The binder covers a largely helical surface of a restriction endonuclease from Oxalobacteraceae, where aromatic and aliphatic side chains lie among basic residues and short loops. The target sequence may represent just one domain of the enzyme.

Target: MSLKKLRQLRRQAFEKQNHLCYYCKLPMWEQDQQQFARGQGVPARLVKYGRCTAEHLVARKDGGRDLPENIVAACLWCNASRHRGRQHCAPDPTAYKTRVSQLVGQGIWHPVIASKLARALT

Starting binder, a nanobody (VHH): DVQLQASGGGSVQAGGSLRLSCVASQNISDFPYMGWYRQVPGSQRERVALIFDDDTLYAGSVEGRFTISRDNAKNSIYLQMNNLKPEDSAVYYCRALDLNDYWGQGTQVTVSS

All structures and effects described here are predictions, and none rests on a binding measurement. Residues are numbered sequentially along each chain, not by an antibody scheme. Every change is made in the binder and judged against the reference, the best design up to that point.

Predicted binding after D55V, in CDR2, is on par with that of the reference. Aspartate forms a salt bridge with target K48 and a hydrogen bond to Y49. Valine gives up both but still rests against L46 and Y49, while binder F52 gains contact with target A114. The polar bonds seem replaceable, and D55 stays.

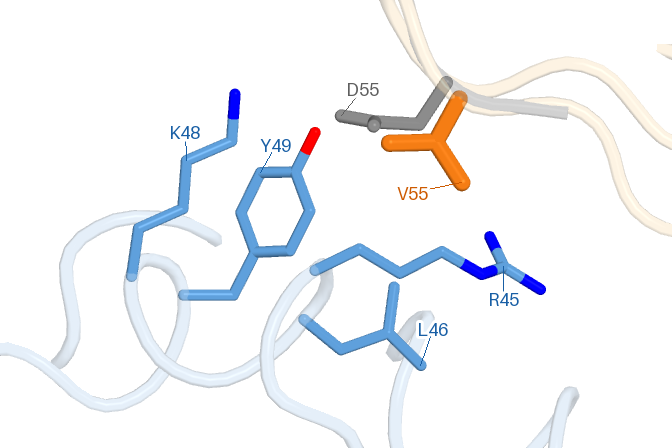
D55V beside target R45, L46, K48 and Y49, with the old side chain in gray, the new one in orange and target residues in blue. Only one of the repeated predictions is pictured each time, with dashes for its possible hydrogen bonds; a bond that most other predictions lack is treated as absent in the text.

The D30R variant, in CDR1, looks like a wash in the model. Aspartate and arginine alike only graze target R84 and G85, which may be why reversing the charge matters so little. The change is not kept.

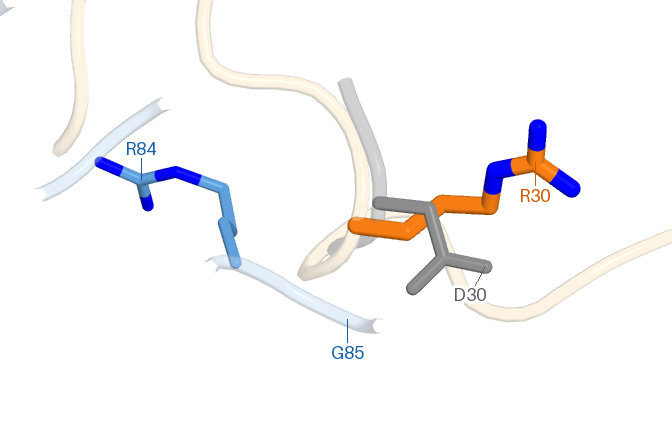
D30R near target R84 and G85.

With L99E, in CDR3, predicted association is disfavored relative to the reference. Leucine lies against target P91, Y96 and R99, and its backbone hydrogen-bonds to R99. Glutamate keeps that bond and adds a salt bridge to target R86, but the packing goes, as does the contact of binder Y33 with target W109. The new charge pair apparently cannot make up the difference.

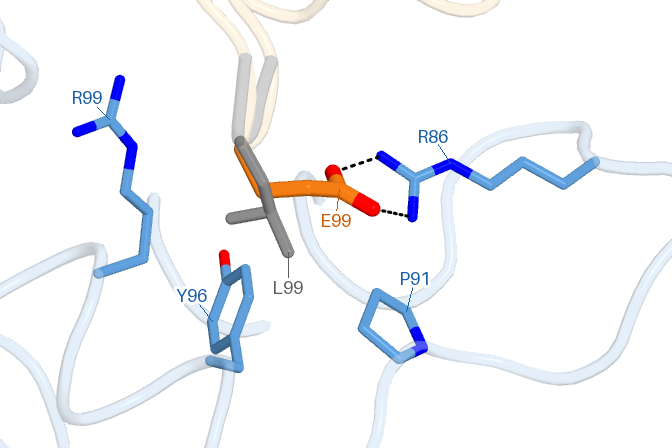
L99E with target R86, P91, Y96 and R99.

Binding after L99H is computed to be worse than that of the reference. Histidine preserves the backbone bond and the contacts with target P91 and Y96, but no longer packs against R99. A flat, polar ring may fit this spot less well than leucine, which stays.

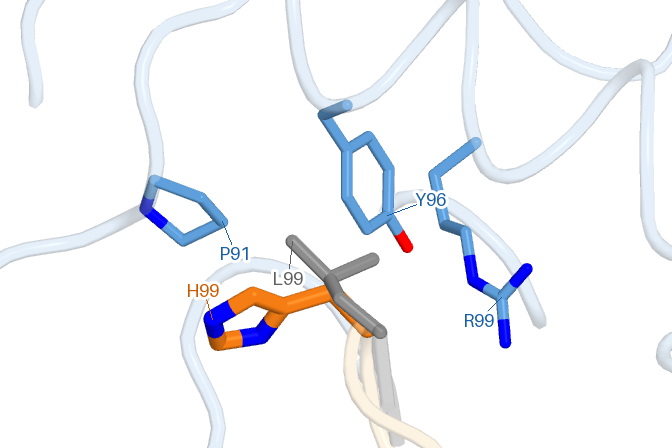
L99H with target P91, Y96 and R99.

The L57V variant, in CDR2, looks like an improvement in the prediction. Leucine touches target A114 and S115. The shorter valine holds on to S115, and binder F52 now reaches A114, so trimming this side chain may let the neighboring ring settle closer. L57V is carried forward in the new reference.

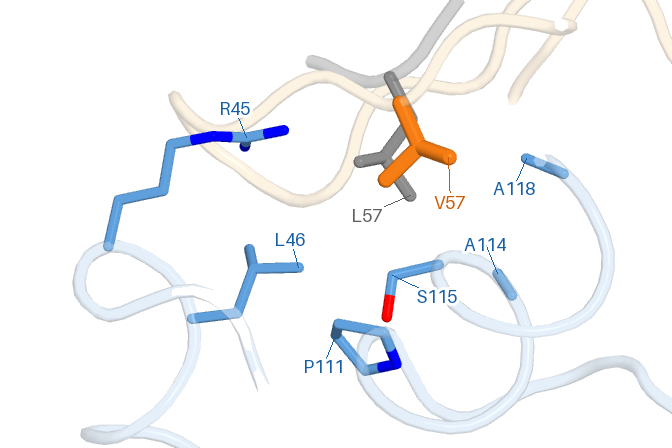
L57V beside target P111, A114, S115 and A118.

For the binder carrying L99F, modelled association is less favorable than for the reference. Phenylalanine retains leucine's contacts with target P91, Y96 and R99, including the backbone bond, and also reaches A95. The contacts do not explain the decline, but touching more of the target is evidently no guarantee of a better design.

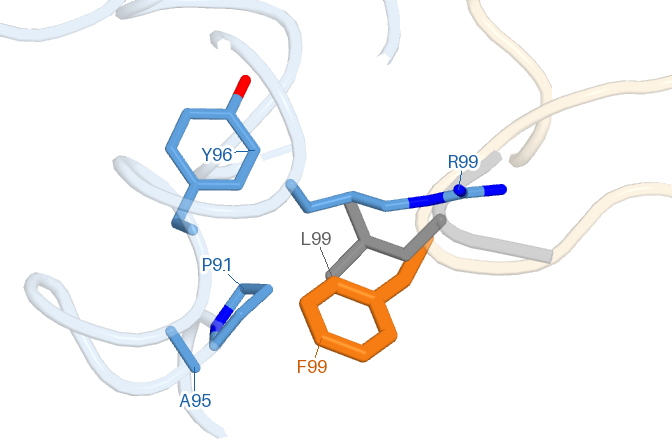
L99F with target P91, A95, Y96 and R99.

Expected binding after D98N, in CDR3, matches that of the reference. Both side chains merely brush target L103 and W109, so removing the charge seems to have little to disturb. D98 remains.

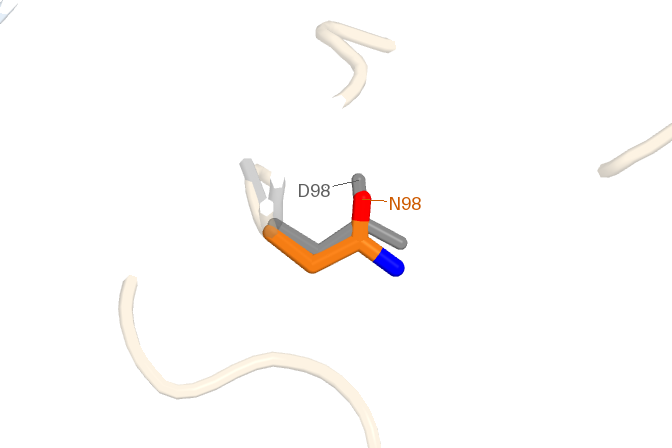
D98N, with no target residue near enough to be drawn.

The D30Y variant comes out about even with the reference in the calculation. Where aspartate skims the target loop from R84 to R86, tyrosine leans on R86, and binder D98 gains a salt bridge to that same arginine. These additions bring no clear benefit and are not adopted.

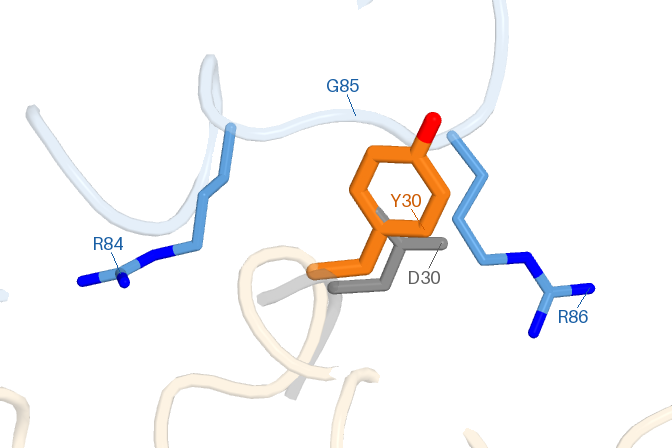
D30Y near target R84, G85 and R86.

With L99I, association is predicted to be disfavored relative to the reference. Isoleucine meets target P91, Y96 and R99 just as leucine does, and the backbone bond survives. The contacts leave the loss unexplained, though the result suggests that size and hydrophobicity alone do not define a fit here.

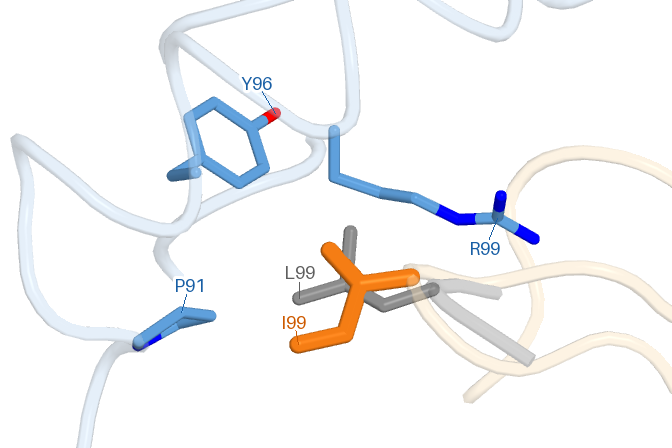
L99I with target P91, Y96 and R99.

Predicted binding after R95D, at the base of CDR3, is far worse than that of the reference. Arginine has only a glancing contact with target I108, yet with aspartate the binder cannot be placed on the target with confidence. R95 may support the shape of the loop, or an added negative charge may be poorly tolerated here. Without a reliable structure, either explanation is tentative.

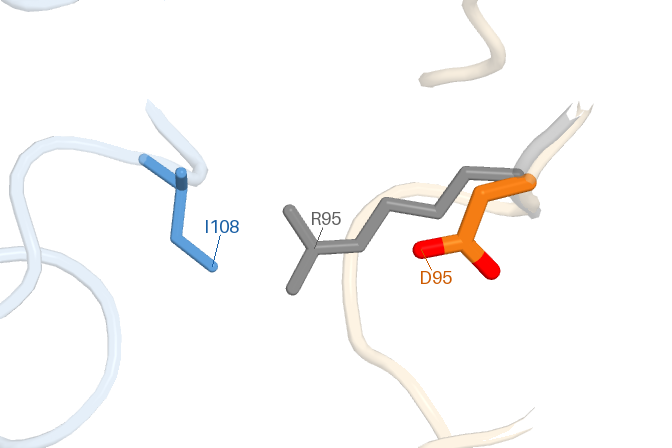
R95D near target I108, with the variant superposed on the pose of the reference.

The D53L variant, in CDR2, looks like a step backward in the model. Aspartate's salt bridge with target R84 gives way to leucine packing against W77 and R84. Binder S29 gains a backbone hydrogen bond to R84, but binder R70 now sits close to that like charge, and binder F52 loses a backbone bond to target Y49. The acid probably helps by balancing the nearby positive charges, and it is retained.

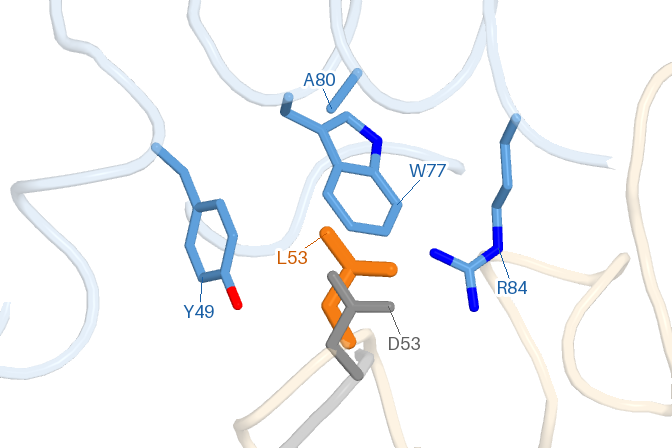
D53L among target Y49, W77, A80 and R84.

For the binder carrying Y33V, in CDR1, predicted association is strongly favored over the reference. Valine touches target I108 and W109 just as tyrosine does, and binder D53 now also lies against target W77. A plausible reading is that the smaller side chain covers the same hydrophobic patch while letting its neighbors seat more closely. The reference becomes L57V+Y33V.

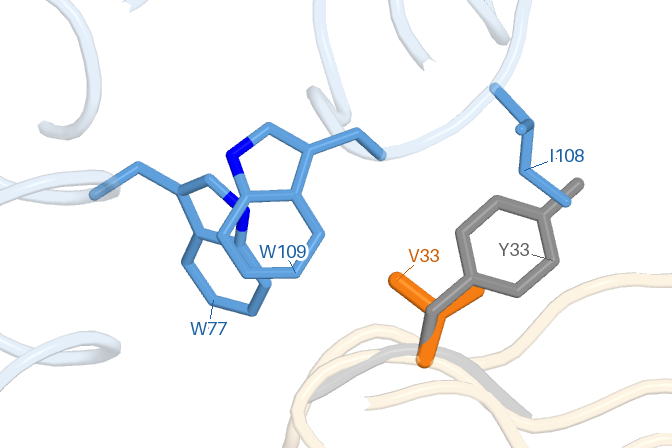
Y33V with target W77, I108 and W109.

Computed binding after D54E, in CDR2, is level with that of the reference. Neither acid makes a lasting contact with the target. Binder V57, which touches target A114 in the current reference, loses that contact at no evident cost. D54 stays.

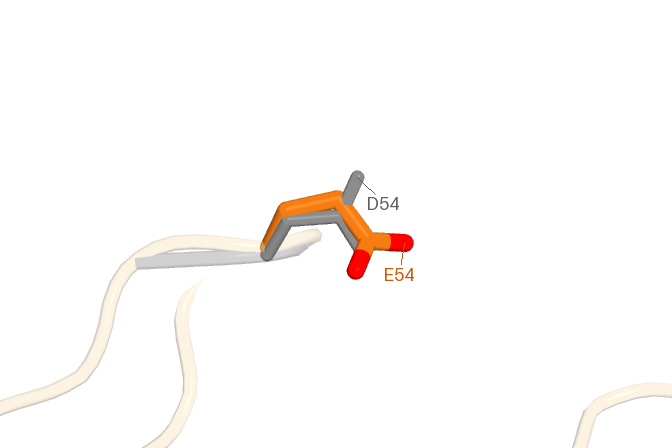
D54E, with no target residue close enough to appear.

The L99G variant looks like a large step backward in the prediction. Glycine still makes the backbone bond to target R99 but has no side chain to lay against P91, Y96 or R99, and binder L97 loses target L103 as well. The backbone bond alone seems insufficient, and glycine's flexibility may loosen CDR3.

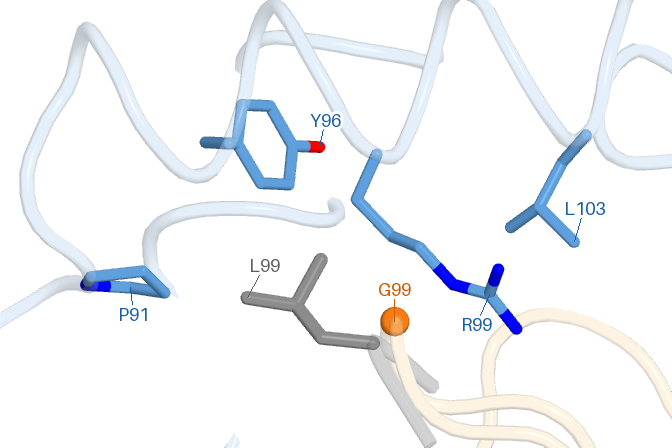
L99G with target P91, Y96, R99 and L103.

With V33F, modelled association is strongly disfavored relative to the reference. Phenylalanine keeps target I108 but loses W109, and binder V57 slips off target A114. Both aromatic residues tried here fare much worse than valine, which points to ring bulk, more than tyrosine's hydroxyl, as the likely problem.

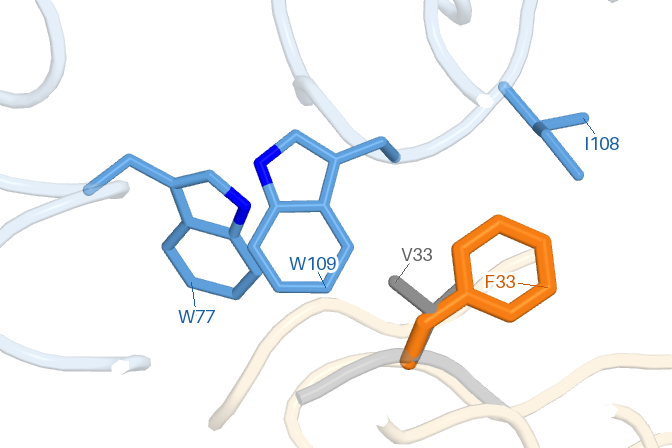
V33F with target W77, I108 and W109.

Binding after F52L, in CDR2, is predicted to be much worse than that of the reference. Phenylalanine spans target W77, H110, P111 and A114, whereas leucine reaches only W77 and P111. Elsewhere, binder V33 loses target I108, binder T56 loses its backbone bond to target R45, and binder D55 switches its salt bridge from target K48 to R45. The ring appears to hold the surrounding interface in register, so F52 is kept.

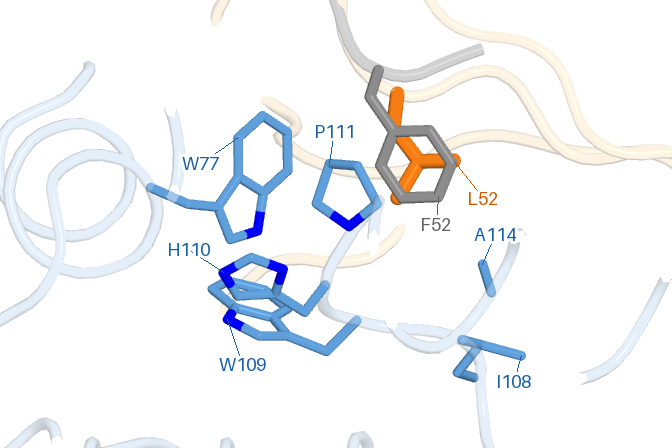
F52L with target W77, H110, P111 and A114.

The V57S variant looks like a setback in the calculation. Valine sits against target A114 and S115, while serine keeps A114, hydrogen-bonds to its backbone and lets go of S115. Binder D55 gains a salt bridge to target R45 and binder N100 a backbone bond to target R99, but binder V33 loses target I108. The added polar bonds seem a poor trade for the lost packing, and valine stays.

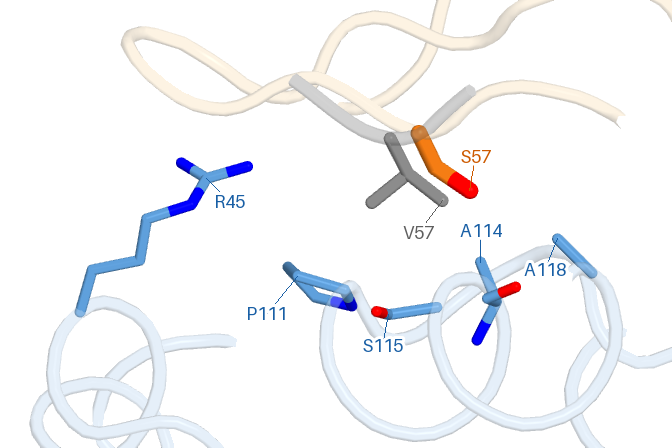
V57S beside target R45, P111, A114 and S115.

For the binder carrying L99T, predicted association is on par with the reference. Threonine retains target Y96, R99 and the backbone bond but gives up P91, and binder V57 loses target A114. The P91 contact therefore seems dispensable. The contacts do not show why threonine is tolerated when isoleucine, tested before Y33V, is not. L99 remains.

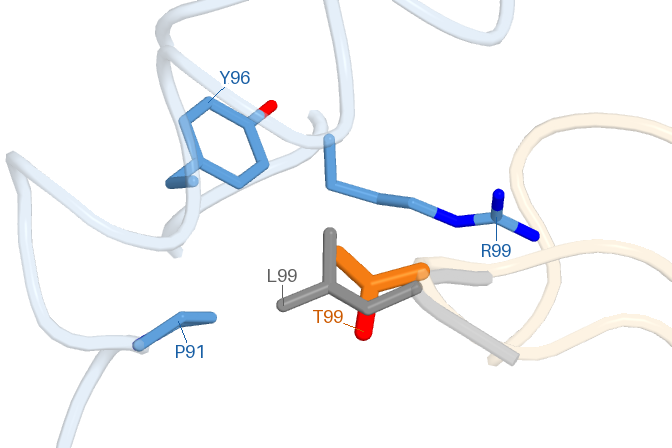
L99T with target P91, Y96 and R99.

The best design overall is L57V+Y33V. It is predicted to bind far better than the starting nanobody, and its interface is modelled with confidence.

Final binder: DVQLQASGGGSVQAGGSLRLSCVASQNISDFPVMGWYRQVPGSQRERVALIFDDDTVYAGSVEGRFTISRDNAKNSIYLQMNNLKPEDSAVYYCRALDLNDYWGQGTQVTVSS

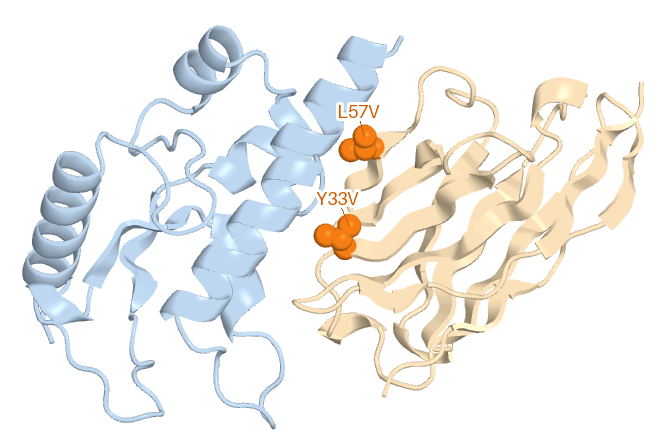
The whole final complex, with the target in pale blue, the binder in pale orange and the side chains changed by L57V+Y33V as orange spheres.

On this target, the predictions favor a close fit over the hydrophobic surface formed by W77 and the stretch from I108 to A114. That means an aromatic ring at binder position 52 and compact, nonpolar valines at 33, against target I108 and W109, and at 57, against A114 and S115. Binder P32 also meets target W77, S81, R84 and W109, and binder L97 meets target L103 and I108, though neither position was varied.

The predictions also favor an acid at binder 53 to pair with target R84, and keeping binder R95 despite its slight contact. Binder 99 does best with a side chain that lies against target Y96 and R99 while its backbone bonds to R99. Leucine serves, and threonine is the only alternative tried that matches it. Binder positions 30, 54, 55 and 98 tolerate the changes tested without gaining from them.

The choices to avoid, by these predictions, are rings at binder 33, leucine at 52 or 53, serine at 57, aspartate at 95, and glycine, glutamate, histidine, phenylalanine or isoleucine at 99. New salt bridges and hydrogen bonds do not pay off in these variants when they come at the expense of existing packing.